# Fitting a minibinder to a thiamine-binding protein domain

How can a small protein cover a helical surface where nonpolar side chains lie among charged ones? It has to bury the greasy patches while leaving each charge either a partner or access to water. That is the problem posed by this site on a thiamine-binding protein domain-containing protein from Bacillota.

Target sequence: MTKINASIAVQVLPMTADKEDIIRIVDHVIAYIEASGVTYQVGAFESTLEGDYDKLMTVLKALPLVAAEITDIPVMLYTKINMVPNGEVLTIAQKTDKYL

Starting binder, 79 residues: SAGSIIDTDARDPAGNRVILELLESGLFRVRLASGDIVYARYDEDNDKVVVPARFAAKFLTAEQIESIFRRSKRIVLAQ

The two are predicted to dock like this:
Amino acid sequence: MTKINASIAVQVLPMTADKEDIIRIVDHVIAYIEASGVTYQVGAFESTLEGDYDKLMTVLKALPLVAAEITDIPVMLYTKINMVPNGEVLTIAQKTDKYL
Amino acid sequence: SAGSIIDTDARDPAGNRVILELLESGLFRVRLASGDIVYARYDEDNDKVVVPARFAAKFLTAEQIESIFRRSKRIVLAQ
């Protein structure tokens, strides 16, 4: 069972104006997130991940390195972290399902 | 890297050399001869290889990735 005590927003931003390169790099990072098995949702500006805090931090730590596997372009990683020490966060589904 | 398991002699279905690396429990990486990288996950509880849809049509099908994973003696023995 996965404890959902954390939710994070992540945006990997390659520092280039080349839109095809941006898409290529961001898609690679998103595929890593999907492969990691965490619950996630891709938004227009950022992706939201949820689950166990320690697992999310392992994923978060990897994101710039995953990008670096296929580019030498500098990347920025922007993140927001929501963690409930002795409980659970509102899930992505709880926040969004009524709008779908 | 320490704690990771690497099979540098794996092959894709066409016979091309690929590098298969187990990064952590279930999560693995396939580096193709082109240099392209595919991530996938082995779900041990369901005995299933999960391949992100973003990779499947571009480089290798999910079935091909699963075959690479399951045929690797180094990775299989480590399970």
């Amino acid at each position: 069972m996965t404890k959902i005590n954390a939710s994070i927003a992540v945006q990997v931003l390659p520092m280039t104006a080349d839109k095809e390169d941006i898409i290529r790099i961001v898609d690679h990072v998103i595929a890593y997130i999907e492969a990691s098995g965490v619950t996630y949702q891709v938004g227009a500006f950022e992706s939201t991940l949820e689950g166990d805090y320690d697992k999310l931090m392992t994923v978060l730590k990897a994101l710039p390195l995953v990008a670096a596997e296929i580019t030498d372009i500098p990347v920025m990683l922007y993140t927001k972290i929501n963690m409930v020490p002795n409980g659970e966060v509102l899930t992505i589904a709880q926040k969004t399902d009524k709008y779908l | 890297s320490a704690g990771s398991i690497i099979d540098t002699d794996a092959r894709d279905p066409a016979g091309n050399r690929v590098i298969l690396e187990l990064l952590e429990s279930g999560l693995f990486r396939v580096r193709l001869a082109s240099g392209d990288i595919v991530y996938a996950r082995y779900d041990e509880d369901n005995d299933k290889v999960v391949v992100p849809a973003r990779f499947a049509a571009k480089f290798l099908t999910a079935e091909q990735i699963e075959s690479i994973f399951r045929r690797s003696k180094r990775i299989v023995l480590a399970q």

All structures and binding changes described here are computational predictions, not experimental observations. Each candidate makes substitutions in the parent sequence, meaning the best binder so far. Residues belong to the binder unless marked as the target's.

## 1. Arg54Asn

May I ask whether Arg54Asn is bad news for binding?

No, the prediction is neither good nor bad. Arg54 sits in a loop and only grazes target Asp27, Ile30 and Val42, while Asn54 makes no lasting contact. There seems to be little to lose here, and the parent sequence stays as it is.

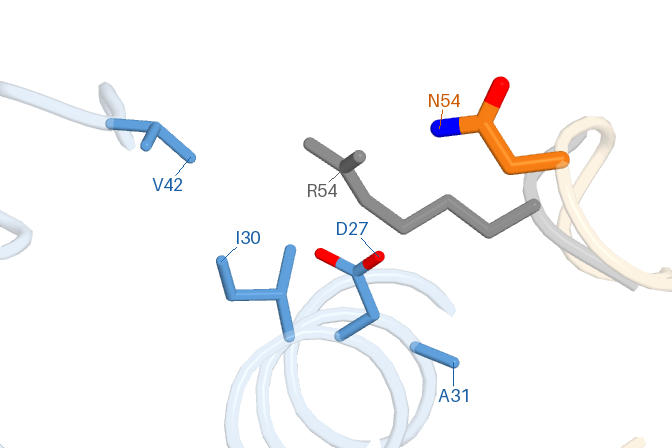
Arg54Asn, with the old side chain in gray, the new one in orange, and target Asp27, Ile30, Ala31 and Val42 in blue. The close-ups each come from a single predicted structure, whose polar contacts are dashed; the discussion ignores those that don't recur across predictions.

## 2. Ile37Ser/Pro52Ala

Is the Ile37Ser/Pro52Ala candidate a stronger binder than the parent sequence?

No, it is predicted to be weaker. Ile37, in strand 3, rests against target His28 and Glu69, and Pro52, in strand 4, against target Ala31, Glu34 and Ala35. The candidate cannot be placed reliably on the target. Lost nonpolar contact is a plausible cause, but either substitution could be responsible.

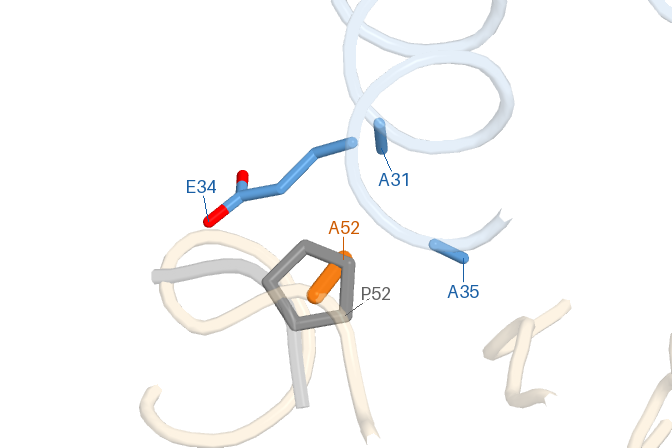
Pro52Ala beside target Ala31, Glu34 and Ala35.

## 3. Leu27Gly

Please excuse the basic question, but what does Leu27Gly do to affinity?

It raises the predicted affinity. Leu27, in strand 2, lies against target Tyr32 and Ala35, whereas glycine only brushes that alanine. Leu23 now meets target Tyr32, and the Ser25 backbone hydrogen-bonds to target Lys55. Glu24 trades its salt bridge with that lysine for contact with target Thr58, and Arg41 loses a hydrogen bond to the backbone of target Ala35.

Removing bulk may let the neighbouring loop settle closer to the target. Gly27 is carried forward.

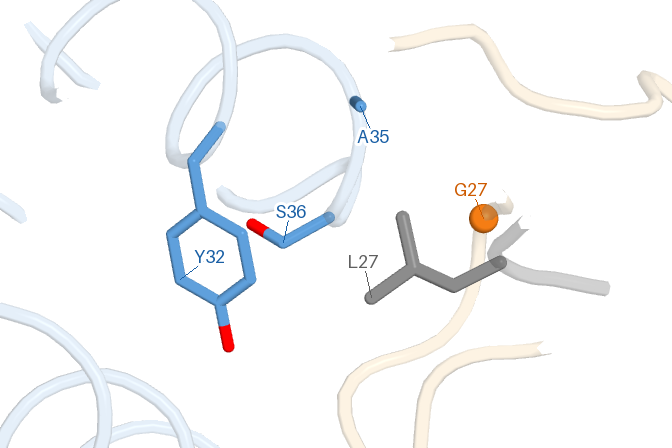
Leu27Gly beside target Tyr32, Ala35 and Ser36.

## 4. Glu24Asn/Gly27Tyr/Phe55Asn

What's the verdict on Glu24Asn/Gly27Tyr/Phe55Asn?

Unfavourable, with far weaker predicted binding. In the parent sequence, Glu24 touches target Thr58 and pairs with target Lys61, while Phe55, in helix 1, covers target Asp27, Ile30 and Ala31. No dependable complex emerges for the candidate. Tyrosine may crowd the space that Gly27 opens, though its effect cannot be separated from the others.

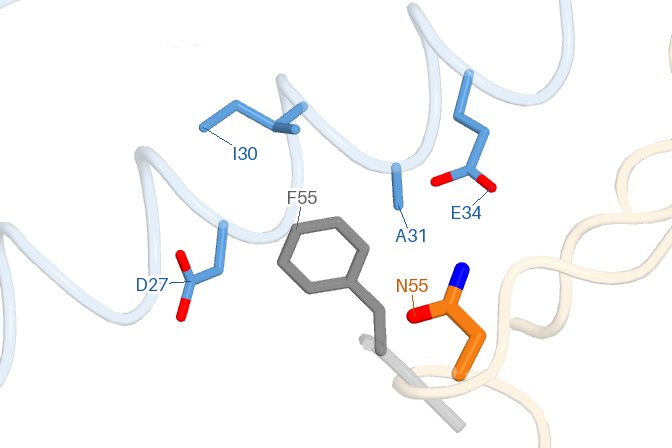
Phe55Asn, overlaid on the parent sequence's pose, with target Asp27, Ile30, Ala31 and Glu34.

## 5. Glu24Pro/Arg54Asn

Does Glu24Pro/Arg54Asn leave binding unchanged?

No, computed binding goes down. Proline in this loop gives up the salt bridge to target Lys61 and only skims target Thr58. Asn54 lightly touches target Asp27 and Ala31. Elsewhere, Arg41 gains a hydrogen bond to the backbone of target Glu34, and Phe55 leaves target Asp27. The losses may outweigh the gain in this setting.

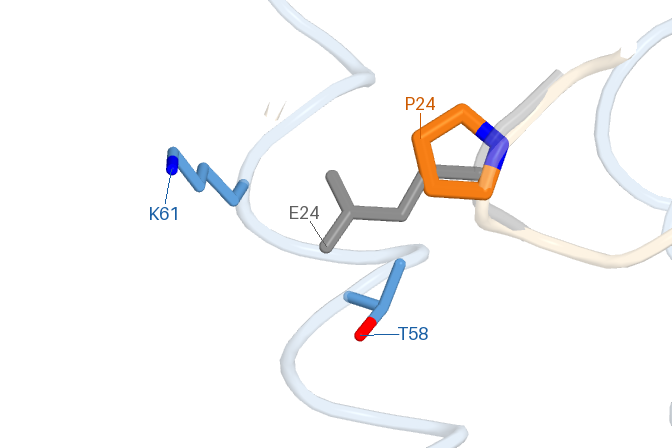
Glu24Pro beside target Thr58 and Lys61.

## 6. Tyr39Ile

Sorry to bother you, but is Tyr39Ile a favourable change for binding?

No, it is modelled as very unfavourable. Tyr39, in strand 3, nestles against target His28, Tyr32 and Val66 and hydrogen-bonds to target Glu69. Isoleucine has neither the broad ring nor the hydroxyl, which probably explains why the candidate finds no convincing position.

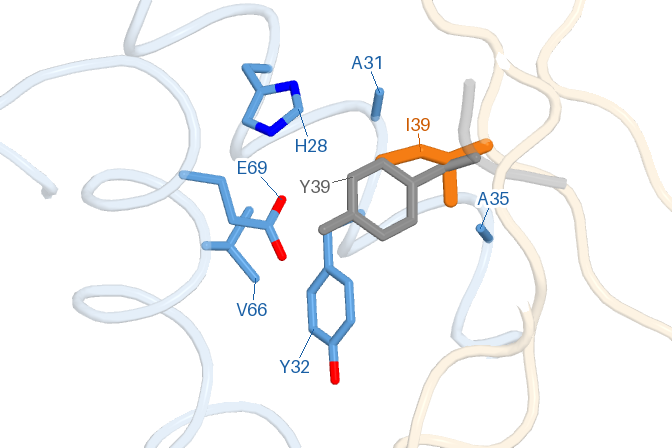
Tyr39Ile among target His28, Ala31, Tyr32, Ala35, Val66 and Glu69.

## 7. Val18Ile/Pro52Gly

If you don't mind my asking, is Val18Ile/Pro52Gly bad news for binding?

No, the prediction is good news. Loop residue 18 makes no sustained target contact in either form. Pro52 presses on target Glu34, while Gly52 only grazes it and target Ala31. Val50 now lies against that glutamate, and Arg41 hydrogen-bonds to its backbone.

Glycine may give these strands room to shift, although Ile18 could contribute through the fold. Both substitutions join the parent sequence.

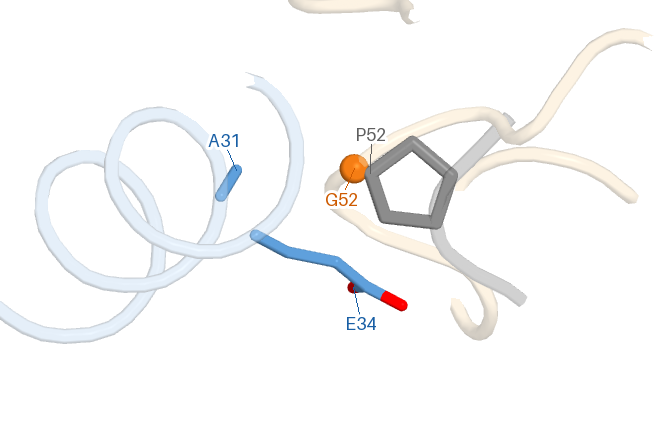
Pro52Gly beside target Ala31 and Glu34.

## 8. Arg41Leu

Does the Arg41Leu candidate bind more strongly than the parent sequence?

No, it is expected to be far weaker. Arg41, in strand 3, hydrogen-bonds to the backbone of target Glu34 and lies along target Ala35 and Gly37. With leucine, the binder's placement becomes uncertain, plausibly because this shorter side chain cannot donate a hydrogen bond.

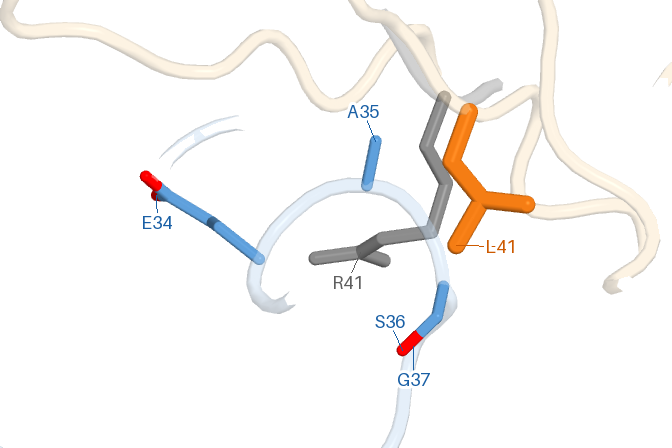
Arg41Leu beside target Glu34, Ala35, Ser36 and Gly37.

## 9. Glu24Pro/Ser25Pro/Arg54Asn

What does Glu24Pro/Ser25Pro/Arg54Asn do to affinity for the target?

It sharply reduces the modelled affinity. Ser25 hydrogen-bonds to target Tyr32 and, through its backbone, to target Lys55. Pro25 instead presses against target Ser36, Lys55, Thr58 and Val59. Pro24 stays on target Thr58 and adds a backbone hydrogen bond to target Tyr32. Tyr39 gains target Ala35, while Phe55 leaves target Asp27, which Asn54 scarcely reaches.

The added packing may be a poor exchange for the serine's hydrogen bonds, but Ser25Pro is not tested alone.

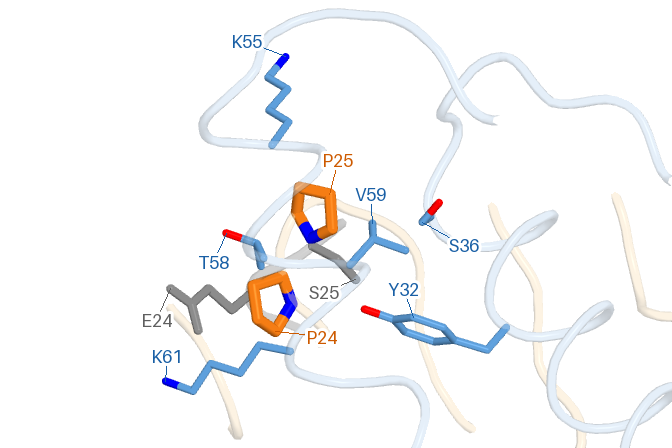
Ser25Pro and Glu24Pro with target Tyr32, Ser36, Lys55, Thr58, Val59 and Lys61.

## 10. Arg29Asn/Arg41Leu

What's the verdict on Arg29Asn/Arg41Leu?

Very unfavourable, with much weaker computed binding. Arg29, in strand 2, forms a salt bridge with target Glu69 that neutral asparagine cannot reproduce, and leucine again removes the donor to the backbone of target Glu34. No trustworthy bound arrangement results. Since Arg41Leu is already very damaging alone, the cost of Arg29Asn remains unknown.

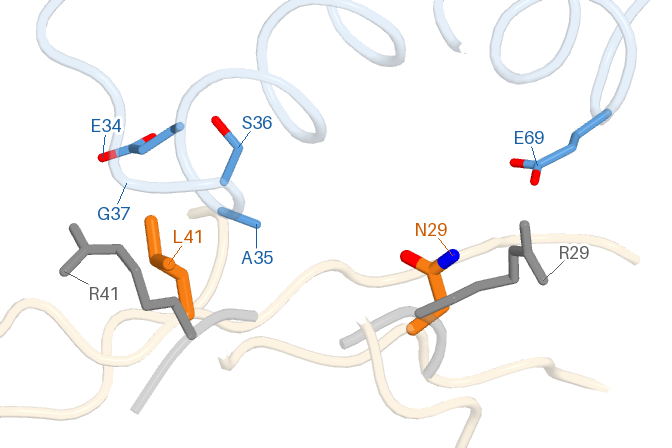
Arg41Leu and Arg29Asn, overlaid on the parent sequence's pose, with target Glu34, Ala35, Ser36, Gly37 and Glu69.

## 11. Glu24Pro/Arg54Asn/Phe55Glu

Does Glu24Pro/Arg54Asn/Phe55Glu leave binding unchanged?

No, predicted binding goes up. Where Arg54 has no stable partner, Asn54 hydrogen-bonds to target His28 and rests on target Ala31. Phe55's contact with target Asp27 gives way to a faint one between Glu55 and target Arg24. Pro24 only skims target Thr58, and Arg41 leaves target Gly37.

Glutamate may suit the polar edge of the site and help Asn54 reach its partner. However, candidate 5, which shares the other two substitutions, has a different parent sequence, so Phe55Glu cannot take sole credit. All three are carried forward.

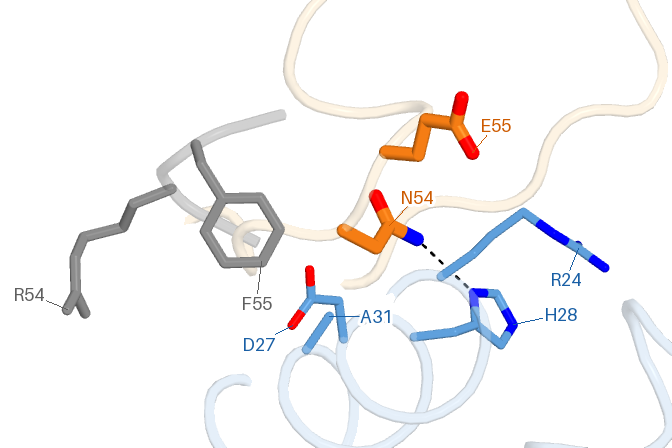
Arg54Asn and Phe55Glu, with the old binder overlaid on the new pose, beside target Arg24, Asp27, His28 and Ala31.

## 12. Gly27Leu/Glu55Lys/Gln64Leu

Could you say whether Gly27Leu/Glu55Lys/Gln64Leu is a favourable change?

No, it is predicted to be strongly unfavourable. Leucine restores bulk where Gly27 just reaches target Ala35, and lysine puts a positive charge near target Arg24. Gln64, in helix 2, has no regular target contact. The candidate has no well-defined docking position, so crowding and charge repulsion remain guesses.

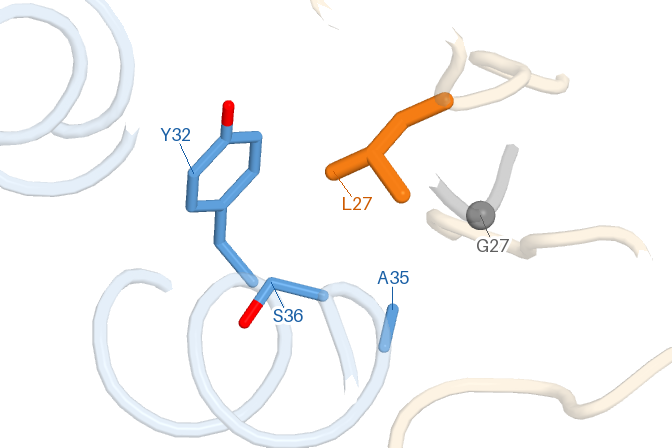
Gly27Leu beside target Tyr32, Ala35 and Ser36.

## 13. Tyr39Leu

May I ask whether Tyr39Leu is bad news for binding?

Yes, the prediction is very bad news. Tyr39 by now touches target Ala31 as well as target His28, Tyr32 and Val66, and still hydrogen-bonds to target Glu69. Leucine, like isoleucine, yields no reliable complex, suggesting that hydrophobicity alone is not enough here.

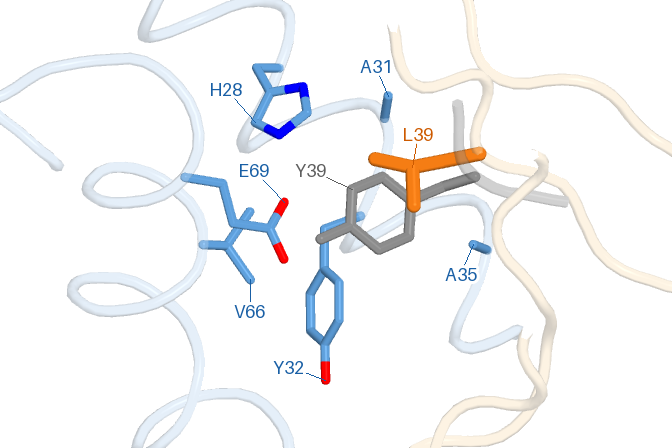
Tyr39Leu among target His28, Ala31, Tyr32, Ala35, Val66 and Glu69.

## 14. Val50Gln/Asn54Tyr

Is the Val50Gln/Asn54Tyr candidate a stronger binder than the parent sequence?

No, it is computed to be much weaker. In strand 4, Val50's packing against target Glu34 fades to a light touch with glutamine. Tyr54 abandons target His28 and Ala31 and merely brushes target Asp27.

Arg41 loses its salt bridge and hydrogen bond to target Glu34, instead bonding to the backbone of target Ser36 and touching target Gly37. Glu55 picks up a hydrogen bond to target His28. These replacements apparently fall short, and either substitution could be to blame.

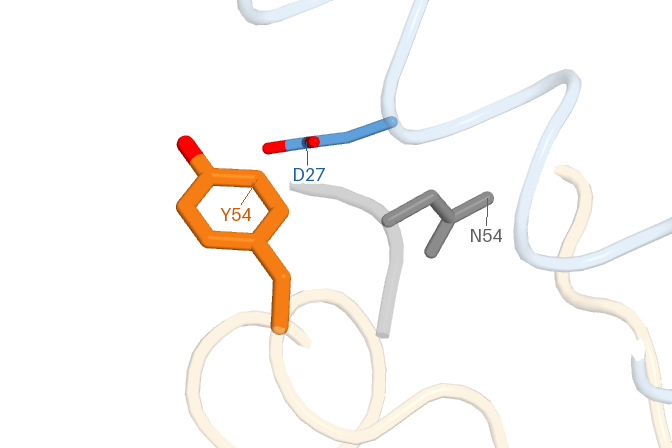
Asn54Tyr, with the old binder overlaid on the new pose, beside target Asp27.

## 15. Ile37Asn

Forgive the simple question, but what does Ile37Asn do to affinity?

It greatly lowers the predicted affinity. Ile37 lies against target His28 and Glu69. Asparagine keeps only the glutamate, adding a hydrogen bond to it. Tyr39 gains packing with target Glu69 but leaves target Ala31, and Asn54 loses target His28 and Ala31. A nonpolar side chain here may steady the surrounding contacts, which also fits the result with serine in candidate 2.

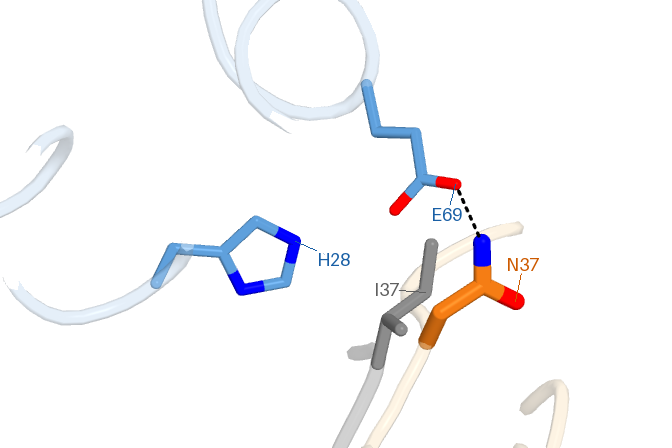
Ile37Asn beside target His28 and Glu69.

## 16. Tyr39Asn/Ala40Val

What's the verdict on Tyr39Asn/Ala40Val?

Unfavourable, with far weaker binding expected. Asparagine is polar but probably too short to span target His28, Ala31, Tyr32, Val66 and Glu69 as tyrosine does. Neighbouring Ala40 hardly meets target Ala35. The candidate cannot be positioned with confidence, and the valine's share in that is unknown.

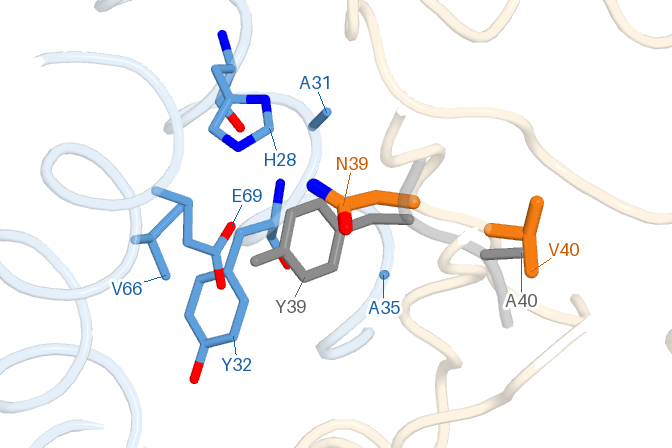
Tyr39Asn and Ala40Val, overlaid on the parent sequence's pose, with target His28, Ala31, Tyr32, Ala35, Val66 and Glu69.

## Which design comes out best?

Candidate 11 does, carrying Val18Ile/Glu24Pro/Leu27Gly/Pro52Gly/Arg54Asn/Phe55Glu. It is predicted to bind far better than the starting design, and its interface is modelled with confidence.

Final sequence: SAGSIIDTDARDPAGNRIILELLPSGGFRVRLASGDIVYARYDEDNDKVVVGANEAAKFLTAEQIESIFRRSKRIVLAQ

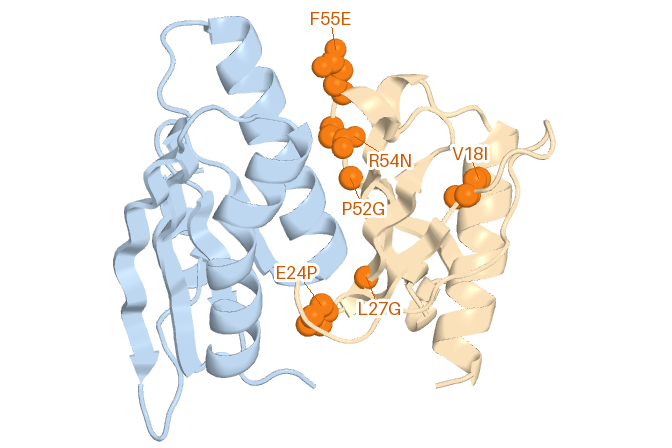
The final complex, with the target in pale blue, the binder in pale orange and the side chains that differ from the start as orange spheres.

## What does this target want from a binder?

The predictions favour an interface anchored on strand 3. Position 39 suits tyrosine, whose ring covers the target's helical face while its hydroxyl reaches target Glu69. Position 37 suits a nonpolar side chain against target His28, and position 41 a long, positive hydrogen-bond donor for target Glu34. Single substitutions support each of these preferences.

Around that centre, Leu23 and Ser25 engage target Tyr32, the Ser25 backbone meets target Lys55, Arg29 pairs with target Glu69, Val50 rests on target Glu34, and Asn54 bonds to target His28. Their separate contributions are less certain. The predictions also favour glycine at 27 and, together with Ile18, at 52, apparently because it lets neighbours approach. Pro24, Asn54 and Glu55 are favoured as a set.

The predictions argue against aliphatic or small polar replacements for Tyr39, small polar residues at 37, leucine at 41 and bulk at 27. More tentatively, they disfavour proline at 25 and the pairing of Gln50 with Tyr54.